The surface this nanobody covers on its target, a DUF3906 domain-containing protein from Bacillaceae, is made of a helix, the neighbouring strands and a bit of loop. It mixes nonpolar side chains with polar ones, including an aspartate on the helix and an arginine in the loop.

The target sequence: MNTYRIQMNCGQIAYLCDFFSQYEDEQIQTVLLSANRVQAVFEAKTPLDIEEAVKHLKQVFQLSKFGPGLYFTIKNM

The starting nanobody: EVQLQASGGGLVQPGGSLRLSCAASGIITKFNNMSWYRQAPGKQREVVATIYGANVKMYQDSVEGRFTISRDMAKNTVYLQMNSLKPEDTAVYFCNARDKGRPGLEYWGQGTQVTVSS

Predicted structure:
């Protein structure tokens, strides 16, 4: 089980905060740590390595209600 | 069922203060994301403040520095402290709670009227 700090950036960061503030699926768990209007930092706990974790987070958000309409980035800190 | 009850509205003069409360009742679990919205006559409902978890807070630009969202986790209650009130803050205020971080059930409280006028 790995723990990462994940930074997300988006001009409409609230959508990412709403989705990931306390998110859990079979692969990953995230909790919101801090946010401003364009950036949010999360703690992620997952058995995935960092490259697969970032890929998974991007994928689940892009499949969500608001994901297809937003430009966003997700990266390891 | 989950019921949210907003209270604390009223009539105040410009520069005054009010504290809104939103208590959750019924078959209630702790909510991760809670928000205050407001709706003025003839306008769309807009988000005013949101609290994520215990203490990550975001505000609409027009209220930042004047309003403070907070919550009492033991009472399942969220508050909105509104200071330096202006006539443009006049609206019906609603609380909103979301049960989970991914798309899920949303719950809305009944509104409470806030009127700021001389």
């Amino acid at each position: 089980m790995n723990t990462y700090r994940i930074q997300m950036n988006c001009g409409q960061i609230a959508y990412l905060c709403d989705f990931f503030s306390q998110y859990e699926d079979e692969q990953i768990q995230t909790v919101l740590l801090s946010a401003n209007r364009v950036q949010a930092v999360f703690e992620a706990k997952t058995p995935l390595d960092i490259e697969e974790a970032v890929k998974h987070l991007k994928q689940v958000f892009q499949l969500s209600k608001f994901g297809p309409g937003l430009y966003f980035t997700i990266k390891n800190m | 069922e989950v019921q949210l009850q907003a209270s604390g509205g009223g009539l105040v003069q410009p520069g005054g203060s009010l504290r809104l409360s939103c208590a959750a009742s019924g078959i209630i679990t702790k909510f991760n994301n809670m928000s205050w919205y407001r709706q003025a006559p003839g306008k769309q409902r807009e988000v005013v403040a949101t609290i994520y978890g215990a203490n990550v807070k975001m505000y609409q630009d027009s209220v930042e520095g004047r309003f403070t969202i907070s919550r009492d986790m033991a009472k399942n209650t969220v508050y909105l402290q509104m200071n330096s009130l202006k006539p443009e803050d006049t609206a019906v205020y609603f609380c909103n709670a979301r049960d989970k971080g991914r798309p899920g059930l949303e719950y809305w409280g009944q509104g409470t009227q806030v009127t700021v006028s001389s």

Nothing here is measured; every structure and outcome is a prediction. Residues are numbered sequentially along each chain, not by an antibody scheme.

At the start, the binder's Y52, in CDR2, rests against target C17, D18, S21 and L32 and hydrogen bonds to D18. Nearby, binder V56 lies against target L32 and S34. From CDR1, N33 hydrogen bonds to target S21 and the backbone of D18. Salt bridges link R98 in CDR3 to target D18, and framework residues D61 and E64 to target R37. Each step makes replacements in the parent, the best binder so far.

Step 1 is Y52N/R102Y, and the model's output is impaired binding. The variant cannot be placed reliably on the target, so only the old contacts offer clues. Binder R102, in CDR3, has no steady partner, whereas Y52 spans the target's helix and strand. Asparagine can hydrogen bond but lacks the broad ring, a plausible cause of the loss. The parent stays.

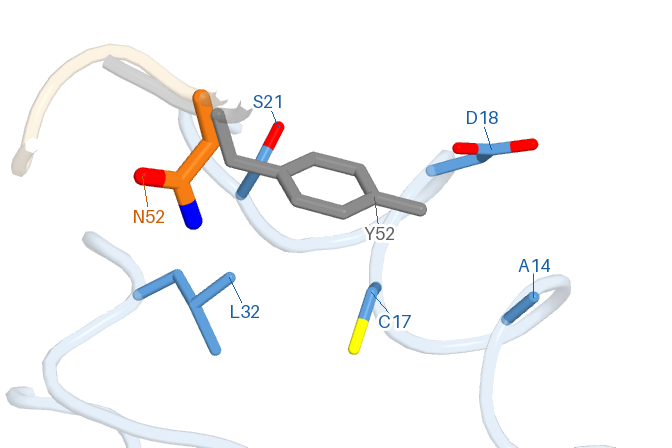
Y52N laid onto the parent's pose, with the old side chain gray, the new one orange and target A14, C17, D18, S21 and L32 blue. Here and below, any dashes link polar atoms that lie close in one sampled model; a bond that most other predictions lack is treated as absent in the text.

In step 2, swapping in Y52W/V56F/R102Y is expected to leave a weaker binder, and no dependable pose emerges. Both CDR2 residues that meet target L32 grow larger. Aromatic bulk helps only where there is room for it, so crowding is a reasonable guess, though the three replacements cannot be separated. None is kept.

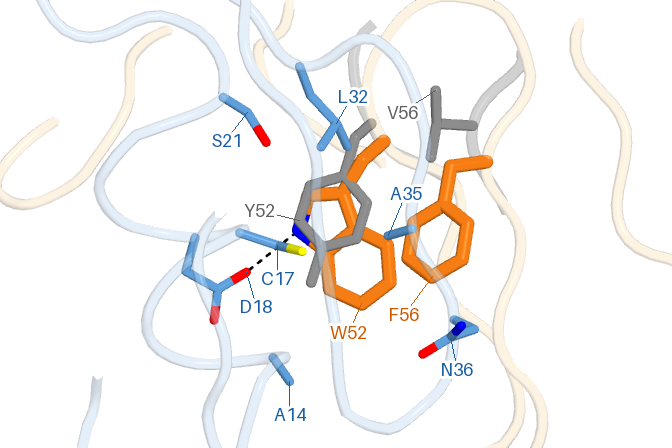
Y52W/V56F among target C17, D18, S21, L32 and A35.

After N32K/N33T in step 3, binding, per the model, moves neither up nor down to any clear degree. Binder N32 only grazes target Q22, while the longer lysine lies along it and hydrogen bonds to its backbone. Next door, threonine gives up the hydrogen bonds from binder N33 to target D18 and S21, retaining only faint contact. A gain and a loss within CDR1 may be cancelling. The parent is unchanged.

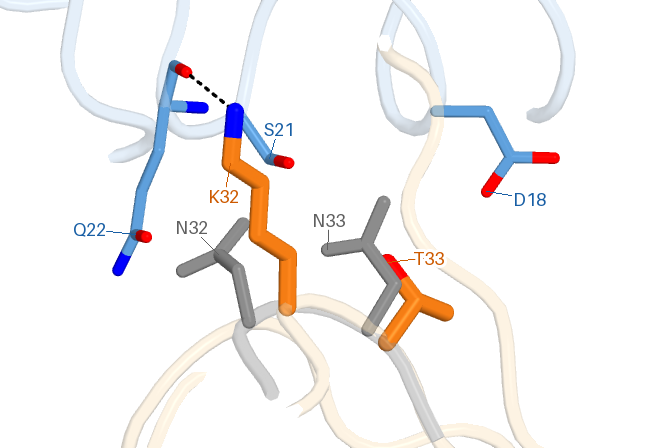
N32K/N33T beside target D18, S21 and Q22.

Step 4 puts Y52S/Y59N/R102S in the binder and is predicted to weaken binding, with no trustworthy placement on the target. Neither Y59 in CDR2 nor R102 in CDR3 holds a steady contact in the parent. Suspicion therefore falls on binder position 52, where serine keeps a hydroxyl but has neither the reach nor the surface of tyrosine. The variant is dropped.

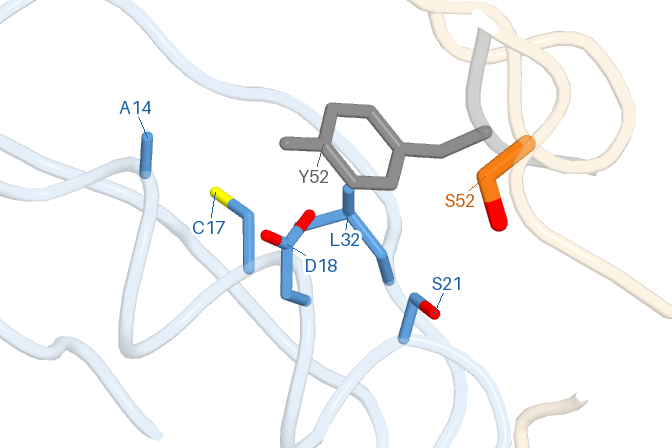
Y52S laid onto the parent's pose, with target A14, C17, D18, S21 and L32.

Step 5 brings N32D/N33S/Y52R, and its computed consequence for complex formation is a loss. Arginine might look like a partner for target D18, but the model finds no convincing pose to support that pairing. A flexible, charged chain may be a poor substitute for a ring against target C17 and L32, and serine may be too short to preserve the hydrogen bonds of binder N33. The parent stands.

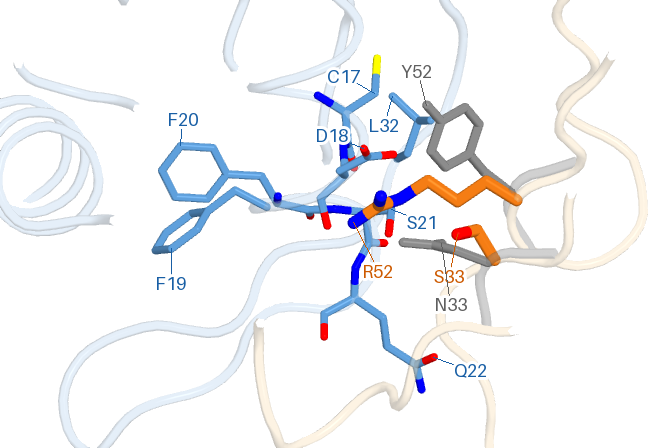
N33S and Y52R laid onto the parent's pose, near target C17, D18, S21, Q22 and L32.

For N33K/G101W/R102Y, step 6, the model reports impaired binding and leaves the geometry unresolved. Lysine cannot both donate and accept hydrogen bonds as the amide of binder N33 can. In CDR3, G101, which skims target Q22, trades its flexibility for the largest side chain, with another ring arriving beside it. Any of these could be responsible, and all are discarded.

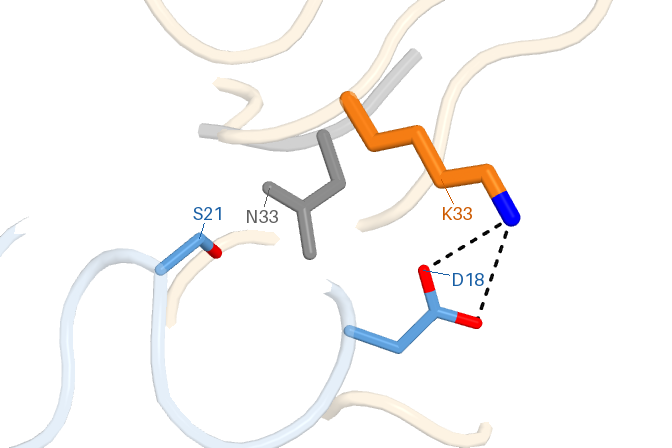
N33K with target D18 and S21.

Swapping in Y52M/M58D at step 7 is predicted to make a weaker binder, whose position on the target is uncertain. Methionine at binder position 52 remains nonpolar but loses the flat ring and the hydroxyl. M58, also in CDR2, lightly brushes target I13, C17, A35, N36 and R37. Aspartate could in principle attract that arginine, but it is short and costly to strip of water beside nonpolar residues. Neither replacement is kept.

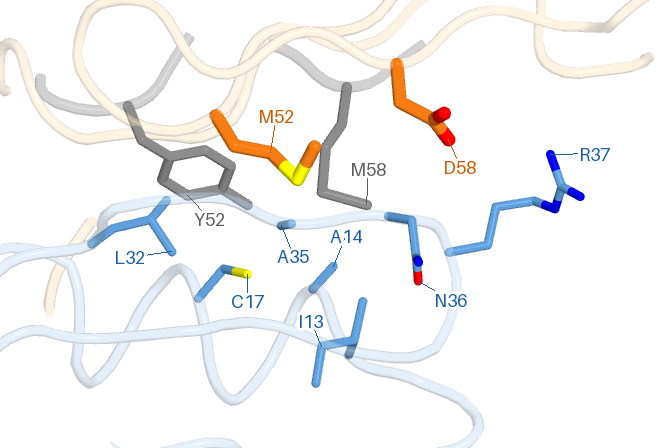
Y52M/M58D with target I13, A14, C17, L32, A35, N36 and R37.

Step 8 is N33K/Y52G, and modelled binding moves downward from the parent. No reliable complex is available to inspect, but the pair removes two of the binder side chains that engage target D18 and S21. Glycine offers nothing to fill the space left by the ring, which probably adds to the cost. The starting design remains the parent.

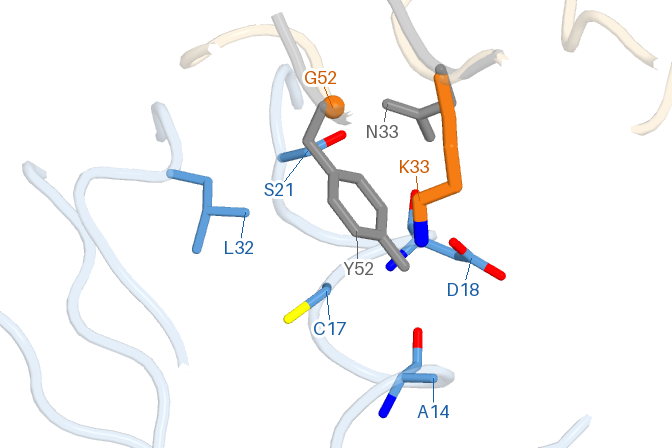
N33K/Y52G laid onto the parent's pose, with target A14, C17, D18, S21 and L32.

In step 9, V56A alone weakens predicted binding, and the model no longer settles on a pose. Here the cause is isolated. Binder V56 sits against target L32 and S34, and alanine, two methyl groups smaller, presumably cannot cover that stretch of strand. Valine stays.

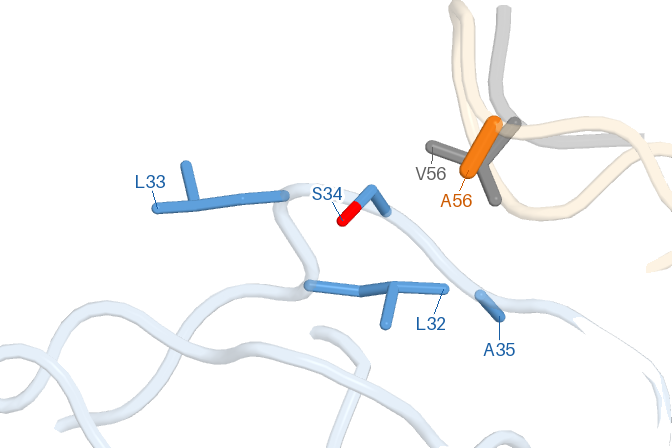
V56A facing target L32, L33, S34 and A35.

Step 10, N32V, makes essentially no computed difference to complex formation. Valine loses the faint touch of binder N32 on target Q22. Elsewhere, binder M58 settles against target A35 and binder D61 against target R37, while binder Y52 eases off target S21. This CDR1 side chain seems to contribute little in this parent, which is retained.

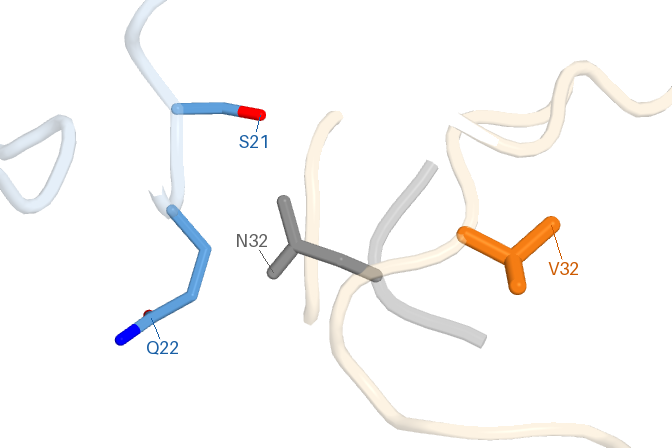
N32V near target S21 and Q22.

The model's output for M58L, step 11, is improved binding. Where the binder's methionine hovers loosely over several residues, leucine sits firmly against target A14, A35 and N36, between helix and strand. It is similarly nonpolar but branched and less flexible, so it may fill this spot better while giving up less freedom. As the only replacement, it earns the credit, and this design becomes the parent.

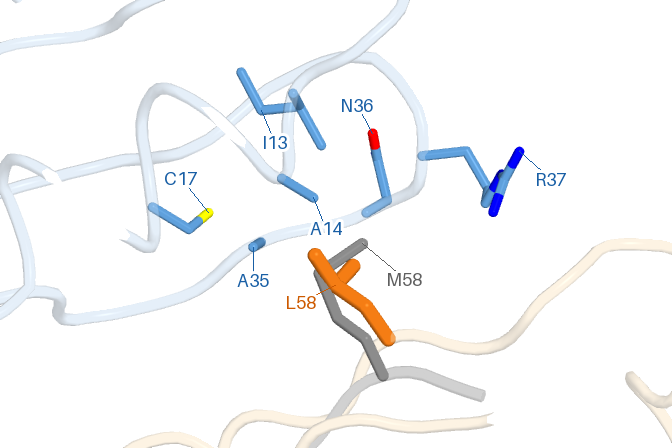
M58L among target I13, A14, C17, A35, N36 and R37.

Swapping in D99R/R102G at step 12 is expected to give a stronger binder. Neither original CDR3 residue has a steady contact. Now R99 just reaches target Q22, and G102 makes a backbone-to-backbone hydrogen bond with target F19. Their neighbours join in: binder G101 pairs its backbone with that of target Q22, and binder P103 leans on target F19.

Binder N33 also recovers its hydrogen bond to the backbone of target D18, while binder R98 loses its salt bridge to that residue. Glycine may let the loop bend close enough to use its main chain, although the effect cannot be separated from the charge reversal at position 99. Both replacements are carried forward.

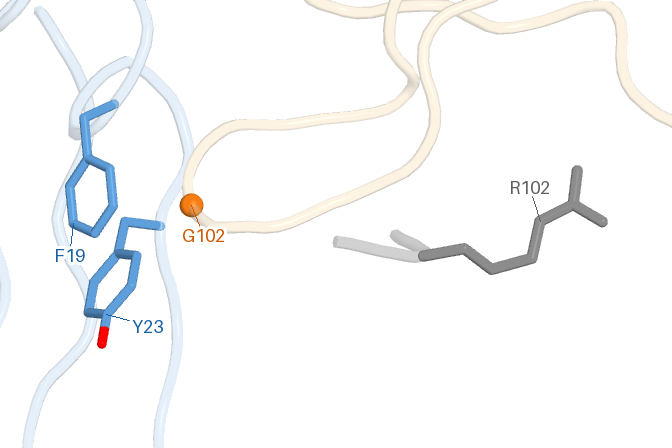
R102G, with the old binder laid onto the new pose, beside target F19 and Y23.

After G53N/V56I/K100H in step 13, binding, per the model, moves sharply downward. The new asparagine in CDR2 makes only glancing contact with target L32, where glycine had no steady partner. Isoleucine at binder position 56 keeps target L32 but meets L33 instead of S34. In CDR3, histidine only brushes target Q22, against which the lysine had rested, and P103 comes away from target F19. The extra bulk in CDR2 may shift how the binder sits, but no one replacement can be blamed. All three are dropped.

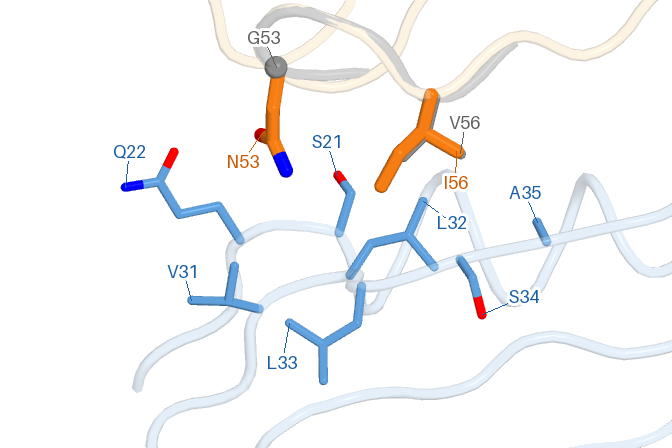
G53N and V56I with target S21, Q22, L32, L33 and S34.

Step 14 puts R98K/K100H/P103I in the binder and is predicted to strengthen binding. This time H100 lies against target Q22 and Y23 and hydrogen bonds to the Q22 backbone, a job suited to a flat ring with polar nitrogens. Binder K98, like the arginine before it, is only marginally in touch with target D18, and binder I103 gives up proline's contact with target F19.

The loop's backbone pairing shifts too: G101 switches from target Q22 to F19, taking over from binder G102. Removing the rigid proline might allow this rearrangement. Histidine has now appeared in both a losing and a winning set, so its value may depend on the replacements around it. The trio enters the parent together.

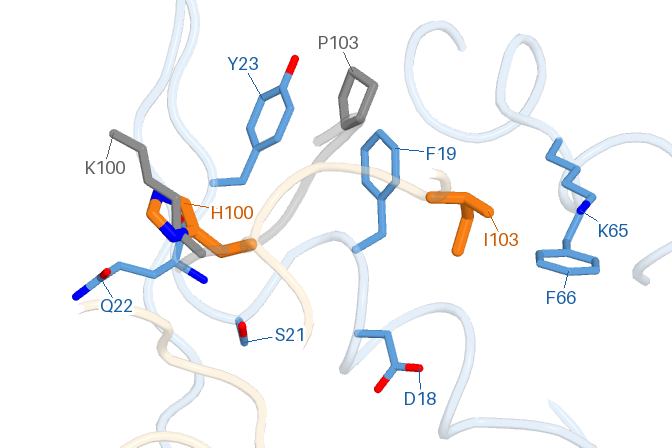
K100H and P103I with target D18, F19, S21, Q22 and Y23.

Step 15 brings K30S/V56I/G104P, and the computed consequence for complex formation is a large loss. In CDR1, S30 gains a slight touch on target Q22, while position 104 in CDR3 has no steady contact before or after. Binder I56 again exchanges target S34 for L33. Binder Y52 no longer rests on target D18, binder H100 shifts its packing from target Q22 to F19, and binder N32 trades the parent's hydrogen bond to target S21 for a backbone one with Q22. Isoleucine's bulk or proline's stiffness could be unsettling the wider interface. The parent stays.

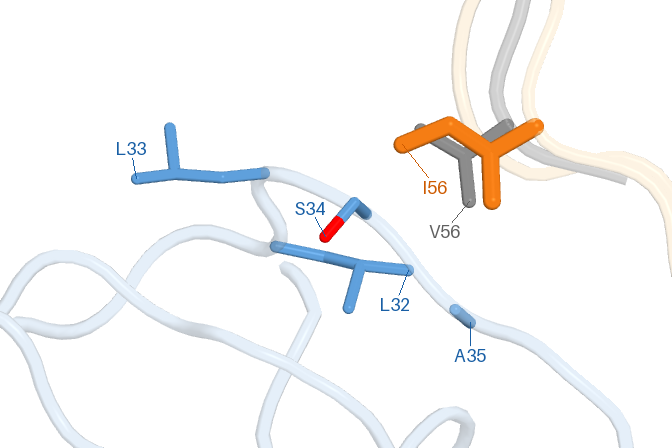
V56I against target L32, L33, S34 and A35.

For G53N/V56I/G101R, step 16, the model reports impaired binding. Binder R101 forms a salt bridge with target E24 in place of glycine's backbone bond to target F19. Binder N53 finds no steady partner, and I56 once more favors target L33 over S34. Also lost are binder N32's hydrogen bond to target S21, binder L58's contact with target C17 and binder H100's packing against target Q22. The new charge pair apparently cannot offset these losses, and the variant is set aside.

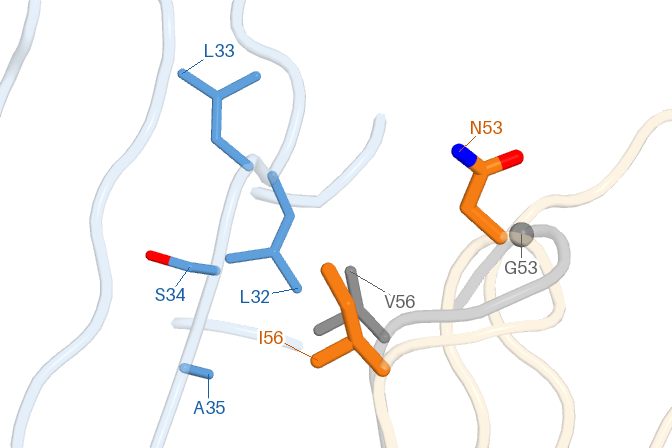
G53N and V56I beside target L32, L33, S34 and A35.

The best design overall is the one from step 14, carrying M58L/R98K/D99R/K100H/R102G/P103I. It is predicted to bind far better than the start, with moderate confidence in the modelled interface.

Its sequence: EVQLQASGGGLVQPGGSLRLSCAASGIITKFNNMSWYRQAPGKQREVVATIYGANVKLYQDSVEGRFTISRDMAKNTVYLQMNSLKPEDTAVYFCNAKRHGGIGLEYWGQGTQVTVSS

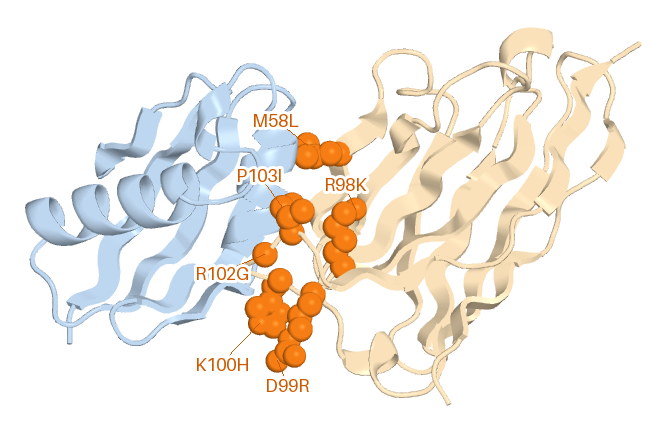
The whole final complex, with the target pale blue, the binder pale orange and the side chains that differ from the start as orange spheres.

Against this target, the predictions favor a closely fitted, largely nonpolar CDR2. That means tyrosine at binder position 52 over target C17, D18, S21 and L32, valine at 56 on target L32 and S34, and leucine at 58 against target A14, C17, A35 and N36. Polar contacts surround this core. Binder N32 and N33 hydrogen bond to target S21, the latter also to the D18 backbone, though both tolerated some change in the starting design. The acidic framework residue D61 pairs with target R37. In CDR3, the favored arrangement has histidine at 100 against target Q22 and Y23, followed by glycines that seem to let the backbone approach target F19.

The predictions argue against shrinking binder V56, and probably against enlarging it, since every set containing isoleucine or phenylalanine there loses ground. So does every set that replaces binder Y52, puts lysine at 33 or aspartate at 58, or adds bulk at 101, although none of those replacements is tested alone.